# A nanobody against the helical surface of FliJ

The binder covered a largely helical surface of the flagellar protein FliJ, where two stretches distant in sequence presented a mix of charged, polar and hydrophobic side chains. All structures and outcomes here were computed, and none was checked by experiment.

Target sequence: MNYIERIYSELVDLKGTVNILQIEMKEINSKFEDILIKIRETEFNVSQSVEMYKRLQEFLQERRLLRAQIEEMEVQYEILGGDEQLKKYEKALDFKEVKKDREFKKDKKYYRDKKYYNNFREDLKEKAIDLYHIV

Starting nanobody: DVQLVESGGGLVQPGGSLRLSCAASGDISSDFLVGWYRQAPGKQRELVATIFGTRLKHYADSVKGRFTISRDNAKNTVYLQMNSLRPEDTAVYYCNAQPLGGKVFGNGYWGQGTLVTVSS

Co-folded model of the target and the binder:
């Protein structure tokens, strides 16, 4: 697996992990709503009130930690190039396929386009260096 | 809005095959990162496979060589071909479609899921 494929895989895994954590955030928020409803609709004695306060503290802390984790991972994804970087990988694959078709179809045109091919290799090297430095 | 409907789940014996389908109500062919996720009972949901465009595919290590993601743009449908199924593949499988470029997170669409059970 080349460097481009490895970086693409890491970006997709990171985005997928954020998607999963956002589902967990929705579940935590739903549990929070259930706690608020129970507080509104229930008369608590002192012991029950202490227990409900502890449960509320735990949910609030859990929610804060999850939100912080999601925000940190979103920043990491954007710093690594985010959605635009994923789109660049698709374009790079398409360019490879177009180049293969050109070389196969026109042997004599290959000699004329040697200068263009060398320039493309230099552009691709610069793009690979840019991708490498994102990580 | 895009709505996603998964189908193709069922009961299958170890070593068997299933093909899951994710049919979309809107065009997901060019700007969406489409993925299959799964969630086994009592476990966290996990990414299984993704496709962007027609050829840019990614697989979890646990399914590489056994599962193949593909799409049919004419039917606006993404498939997951699951071969050599194992009991640990038992899960509810979810389709996710995430538009790339706009709002980076929180703008994806999820299906309701389809159950795959692999047991003797």

Residues are numbered sequentially along each chain, without an antibody numbering scheme. At the start, the binder's framework lay against target V12 through E24, CDR2 reached Y8 and E90, and CDR3 spanned K15, Y77 and D83.

## Around target K15

After L33R, the binder was predicted to hold the target far more loosely than the starting design did. Binder L33, in CDR1, had rested against target K15, and the variant could not be placed reliably. Arginine may have been too long there, or repelled by the lysine.

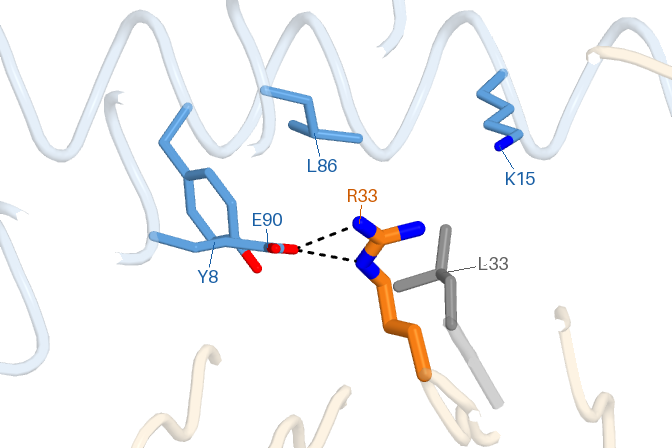
L33R near target Y8, K15, L86 and E90, with the old side chain gray, the new one orange and target residues blue. Throughout, dashed lines are the polar contacts of just the one model drawn; the text goes by what most predictions agree on, which may be fewer bonds.

The N96K and V104I variant's predicted engagement with the target faded sharply. In CDR3, N96 had grazed target N19, while V104 lay against Y77 and E78 and hydrogen-bonded to K15 through its backbone. No dependable binding geometry emerged, so the added charge and added bulk both remained suspects.

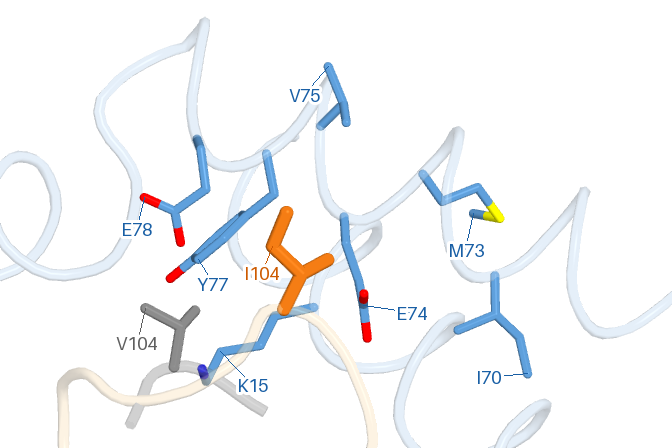
V104I laid onto the earlier design's pose, near target K15, E74, Y77 and E78.

Given Q98D, the model expected improved binding. Binder Q98, in CDR3, had simply leaned on target K15, whereas aspartate formed a salt bridge with it and a hydrogen bond to N19. This charge pairing apparently outweighed the loss of binder V104's backbone bond to K15. The variant became the best design so far.

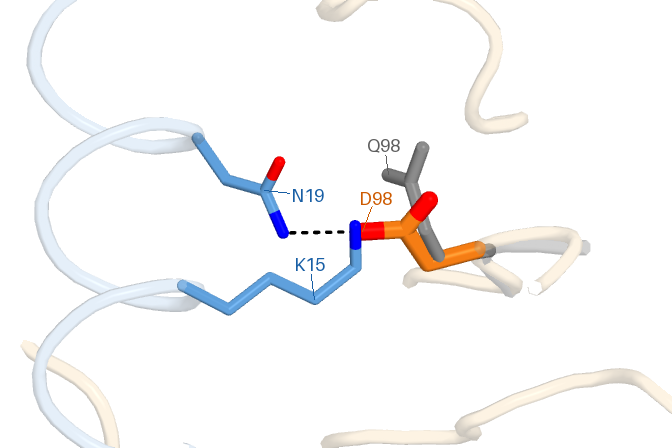
Q98D beside target K15 and N19.

## CDR2 and the neighboring loops

With F52M and L56H together in CDR2, the predicted result was essentially no change in binding. Methionine kept phenylalanine's contacts with target K87 and E90. Histidine gave up target Y89 but stayed against Y8, E90 and L93 and hydrogen-bonded to the backbone of D94. Neither mutation was kept.

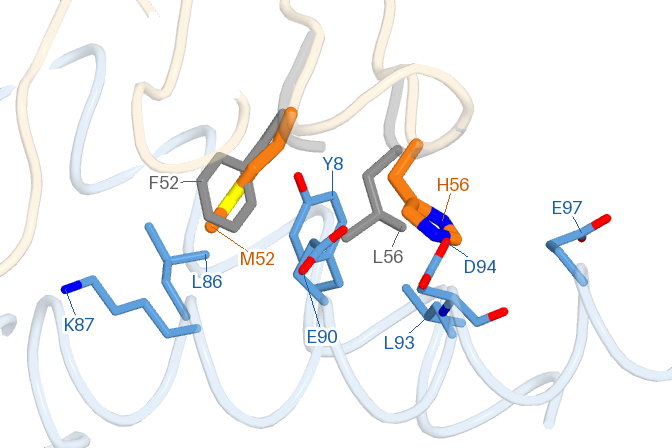
L56H and F52M near target Y8, K87, E90, L93 and D94.

With G53N and L100Y, predicted affinity dropped steeply. G53 in CDR2 had only brushed target E90, while L100 in CDR3 had nestled among K15, D83 and L86. Either larger side chain might have crowded the interface, but the modelled complex was too uncertain to tell.

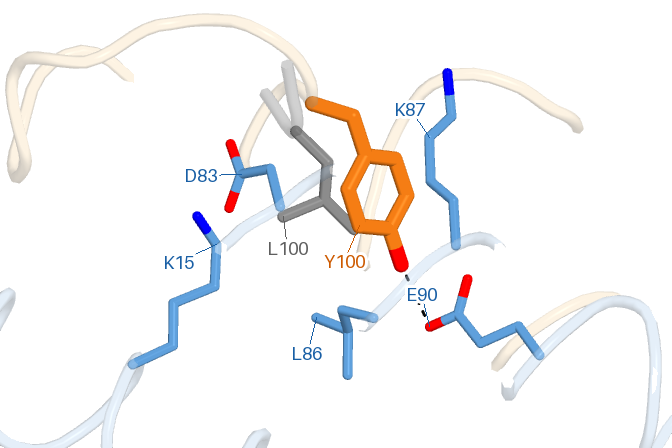
L100Y near target K15, D83, L86 and K87.

As a variant of the best design so far, L33A was a much weaker predicted binder. Leucine had only skimmed target Y8, K15 and L86, and alanine made no consistent contact. Binder H58 also lost its hydrogen bond to target S9, and L100 its contact with K15. The leucine may therefore have supported the surrounding loops more than its light contacts suggested.

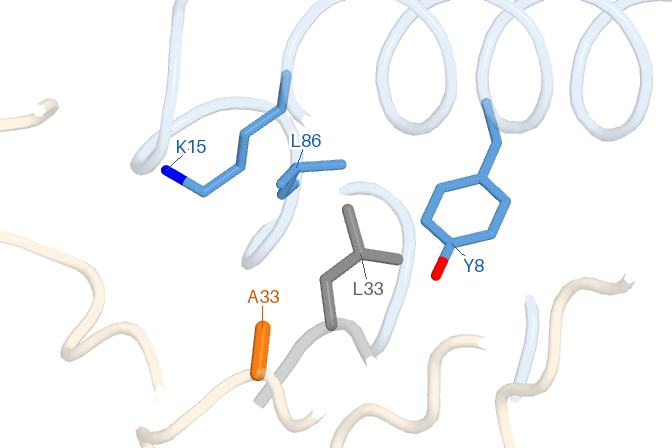
L33A near target Y8, K15 and L86.

## CDR3 across both target stretches

After D98E and F105Y, the binder was expected to hold on about as tightly as the best design so far. Glutamate preserved the salt bridge to target K15 and the hydrogen bond to N19. Tyrosine stayed against target E74 and Y77, trading contact with V18 for a hydrogen bond to E78. The pair was not retained.

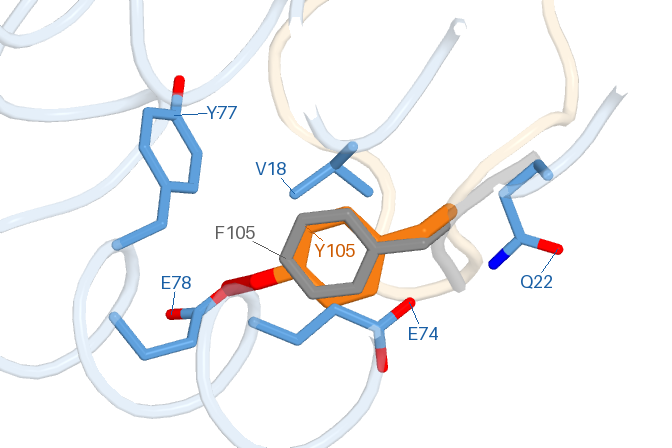
F105Y near target V18, E74, Y77 and E78.

The L33I and D98E variant's modelled engagement remained steady. Isoleucine sat lightly against the same target residues as leucine, plus V12, and glutamate again paired with K15 and N19. Conserving hydrophobic bulk and negative charge seemed sufficient, though neither mutation was carried forward.

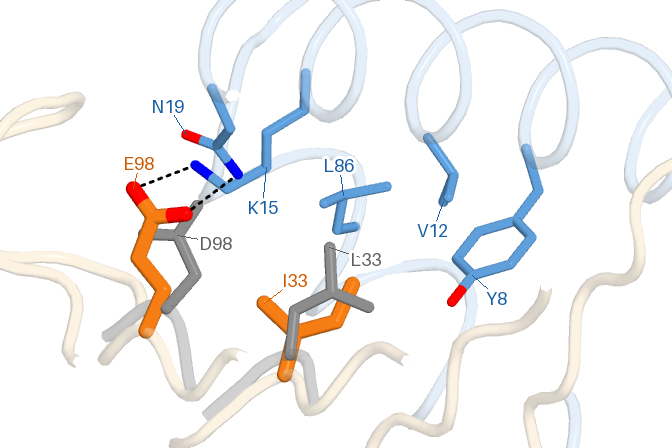
D98E and L33I near target Y8, V12, K15, N19 and L86.

Given D98K and F105M, the model expected greatly diminished binding and found no convincing arrangement of the complex. Lysine put a positive charge where aspartate had paired with target K15, a plausible source of repulsion. Methionine also removed the ring that lay against target V18, E74 and Y77, so the blame could not be divided.

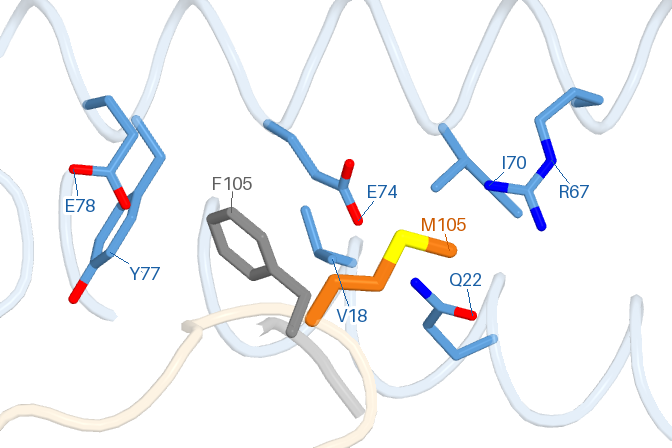
F105M laid onto the earlier design's pose, near target V18, E74, Y77 and E78.

Taking on K57T and V104P brought a predicted improvement in binding. Position 57 in CDR2 only grazed target Y8 before and after. Binder V104 had by then no stable contact, whereas proline restored the backbone hydrogen bond to target K15. Proline may have stiffened CDR3 in a useful shape, although its effect was not isolated. Both mutations entered the best design so far.

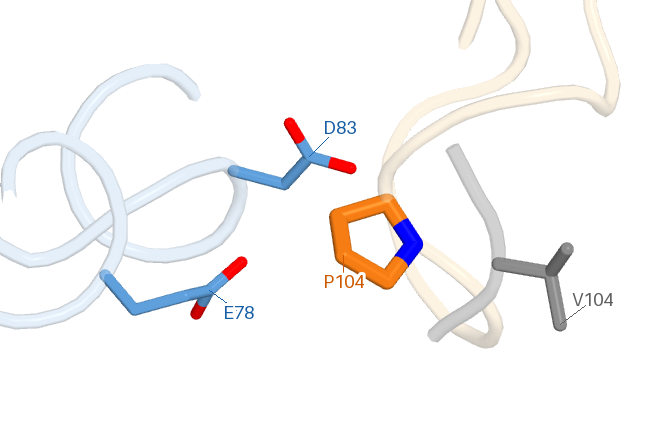
V104P near target E78 and D83, with the old binder laid onto the new pose.

## The patch around target D83 and E90

With L56N, predicted affinity decreased. Binder L56 had lain against target Y8, Y89, E90 and L93. Asparagine added a hydrogen bond to the E90 backbone but lost both tyrosines. Since histidine had kept Y8 in a tolerated variant, reaching that ring may have mattered more than being strictly hydrophobic.

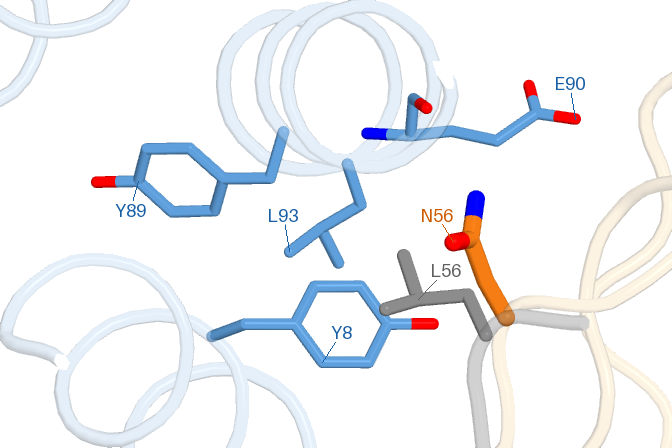
L56N near target Y8, Y89, E90 and L93.

The variant combining F52R and R55G in CDR2 was a stronger predicted binder. Arginine at 52 gave up phenylalanine's contact with target K87 and formed a salt bridge with E90, while glycine at 55 surrendered one with E97. Binder T54 gained a hydrogen bond to target E90, suggesting that the loop had settled around this glutamate. The pair was carried forward into the best design so far, with the credit unresolved.

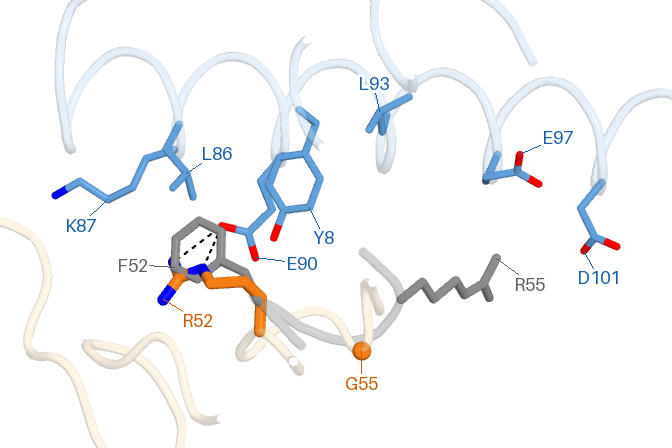
F52R and R55G near target K87, E90, L93 and E97.

After P99G and L100P, the modelled hold on the target was far looser. Position 99 stayed marginally in touch with target D83, but proline at 100 lost leucine's contacts with D83 and K87. Binder G101's backbone bond to D83 also vanished, perhaps because moving the proline reshaped CDR3. A new salt bridge from binder D31 to target K87 evidently did not compensate.

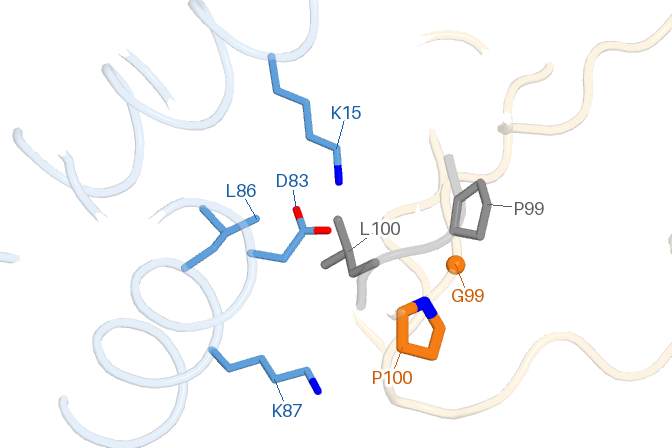
L100P and P99G near target K15, D83, L86 and K87.

The R52D variant's predicted engagement fell away sharply. The salt bridge to target E90 became a close encounter between negative charges, and binder T54 lost a hydrogen bond to the same residue. Neutral phenylalanine and methionine had been accommodated at 52, so repulsion probably added to the cost of losing the bridge.

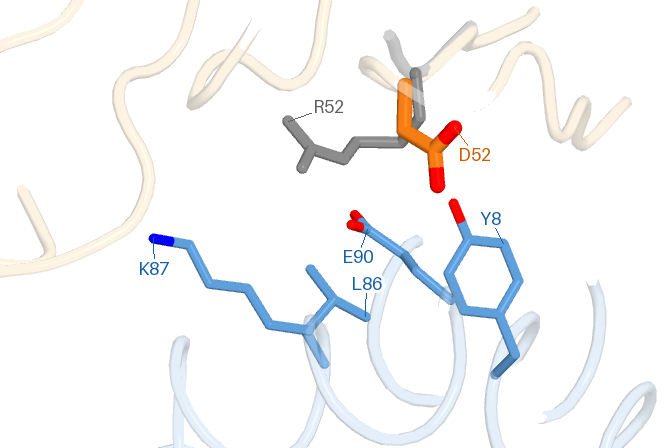
R52D near target Y8, L86, K87 and E90.

## Polar contacts of CDR3 and CDR2

Given D98S and G106P, the model expected diminished binding. Serine hydrogen-bonded to target K15 and N19 but could not supply a salt bridge. Proline, which lacks a backbone NH, lost glycine's hydrogen bond to target K26 and only brushed Q22. Either loss could have contributed.

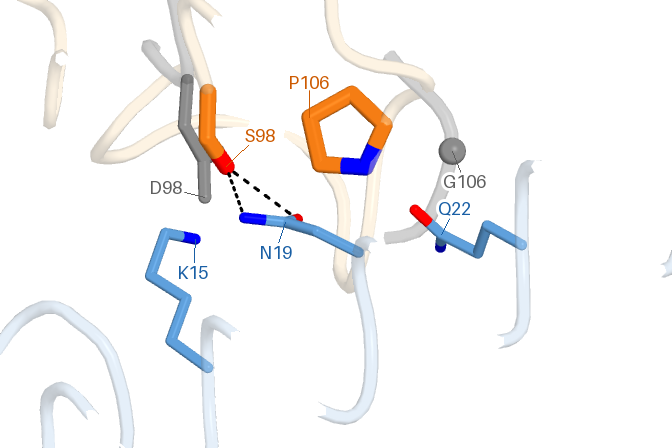
D98S and G106P near target K15, N19 and Q22.

With D98Q and P104I, the predicted result was a loss of binding. Glutamine kept the hydrogen bond to target N19 without the salt bridge to K15, and isoleucine lost proline's backbone bond to that lysine. This agreed with the earlier preference for an acid at 98, though both mutations loosened ties to K15.

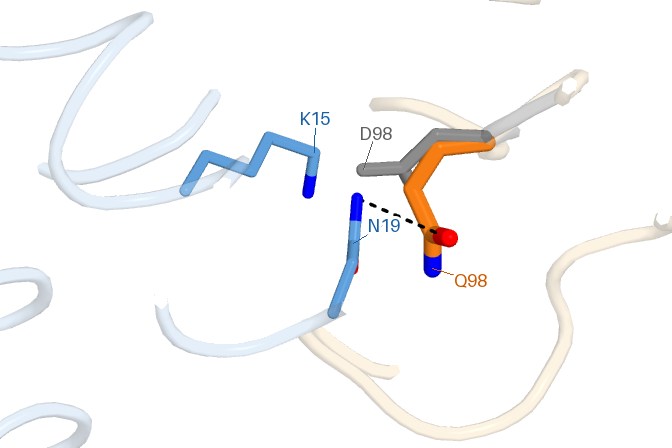
D98Q beside target K15 and N19.

With T54N and L56Y, expected affinity decreased greatly. Asparagine kept the backbone bond to target E90 but moved its side-chain hydrogen bond from E90 to D94. Tyrosine touched only target L93, abandoning Y8 and E90. The larger ring may have fitted poorly, though the two effects were not separated.

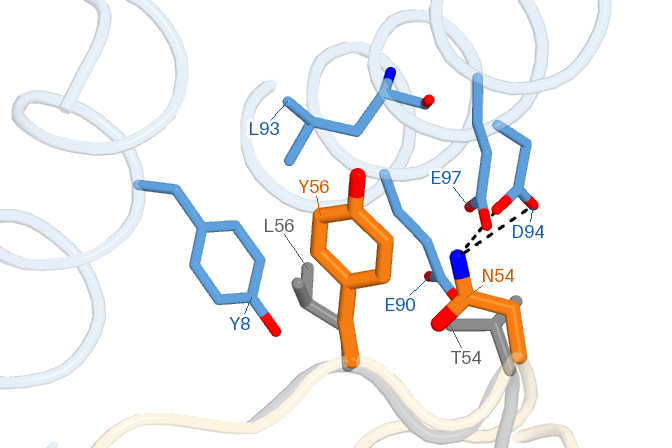
L56Y and T54N near target Y8, E90, L93 and D94.

## What the target asked of a binder

The best design overall carried F52R, R55G, K57T, Q98D and V104P. It was predicted to bind far better than the start, with a confidently modelled interface.

Final nanobody: DVQLVESGGGLVQPGGSLRLSCAASGDISSDFLVGWYRQAPGKQRELVATIRGTGLTHYADSVKGRFTISRDNAKNTVYLQMNSLRPEDTAVYYCNADPLGGKPFGNGYWGQGTLVTVSS

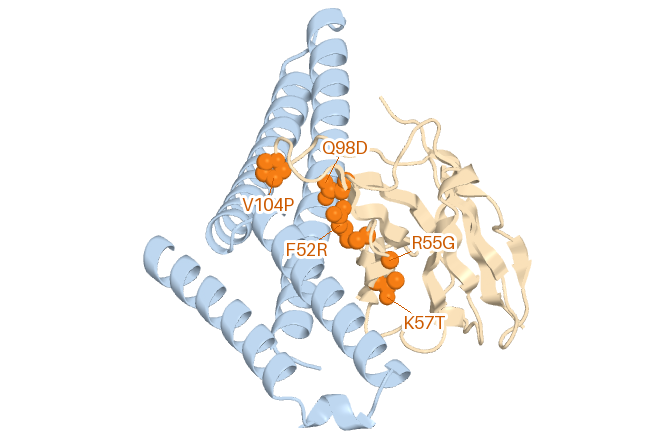
The final complex, with the target pale blue, the binder pale orange and side chains that differ from the start as orange spheres.

The predictions favored complementary charge at two sites: aspartate or glutamate at binder 98 facing target K15 and N19, and arginine at 52, supported by T54, facing target E90. They also favored leucine or isoleucine at binder 33 and a medium-sized residue at 56 that reached target Y8. In CDR3, the preferred designs kept leucine at 100 and an aromatic ring at 105, with backbone bonds from G101, P104 and G106 to target D83, K15 and K26. Binder Y37, Q44, R45, L47, T50, H58 and W110 covered the target helix from S9 to E27, but were never varied.

The predictions argued against placing like charges beside target K15 or E90, shrinking binder 33 to alanine, and putting asparagine at 56. On the weaker evidence of paired mutations, they also disfavored tyrosine at 56 or 100, isoleucine at 104, and proline at 100 or 106.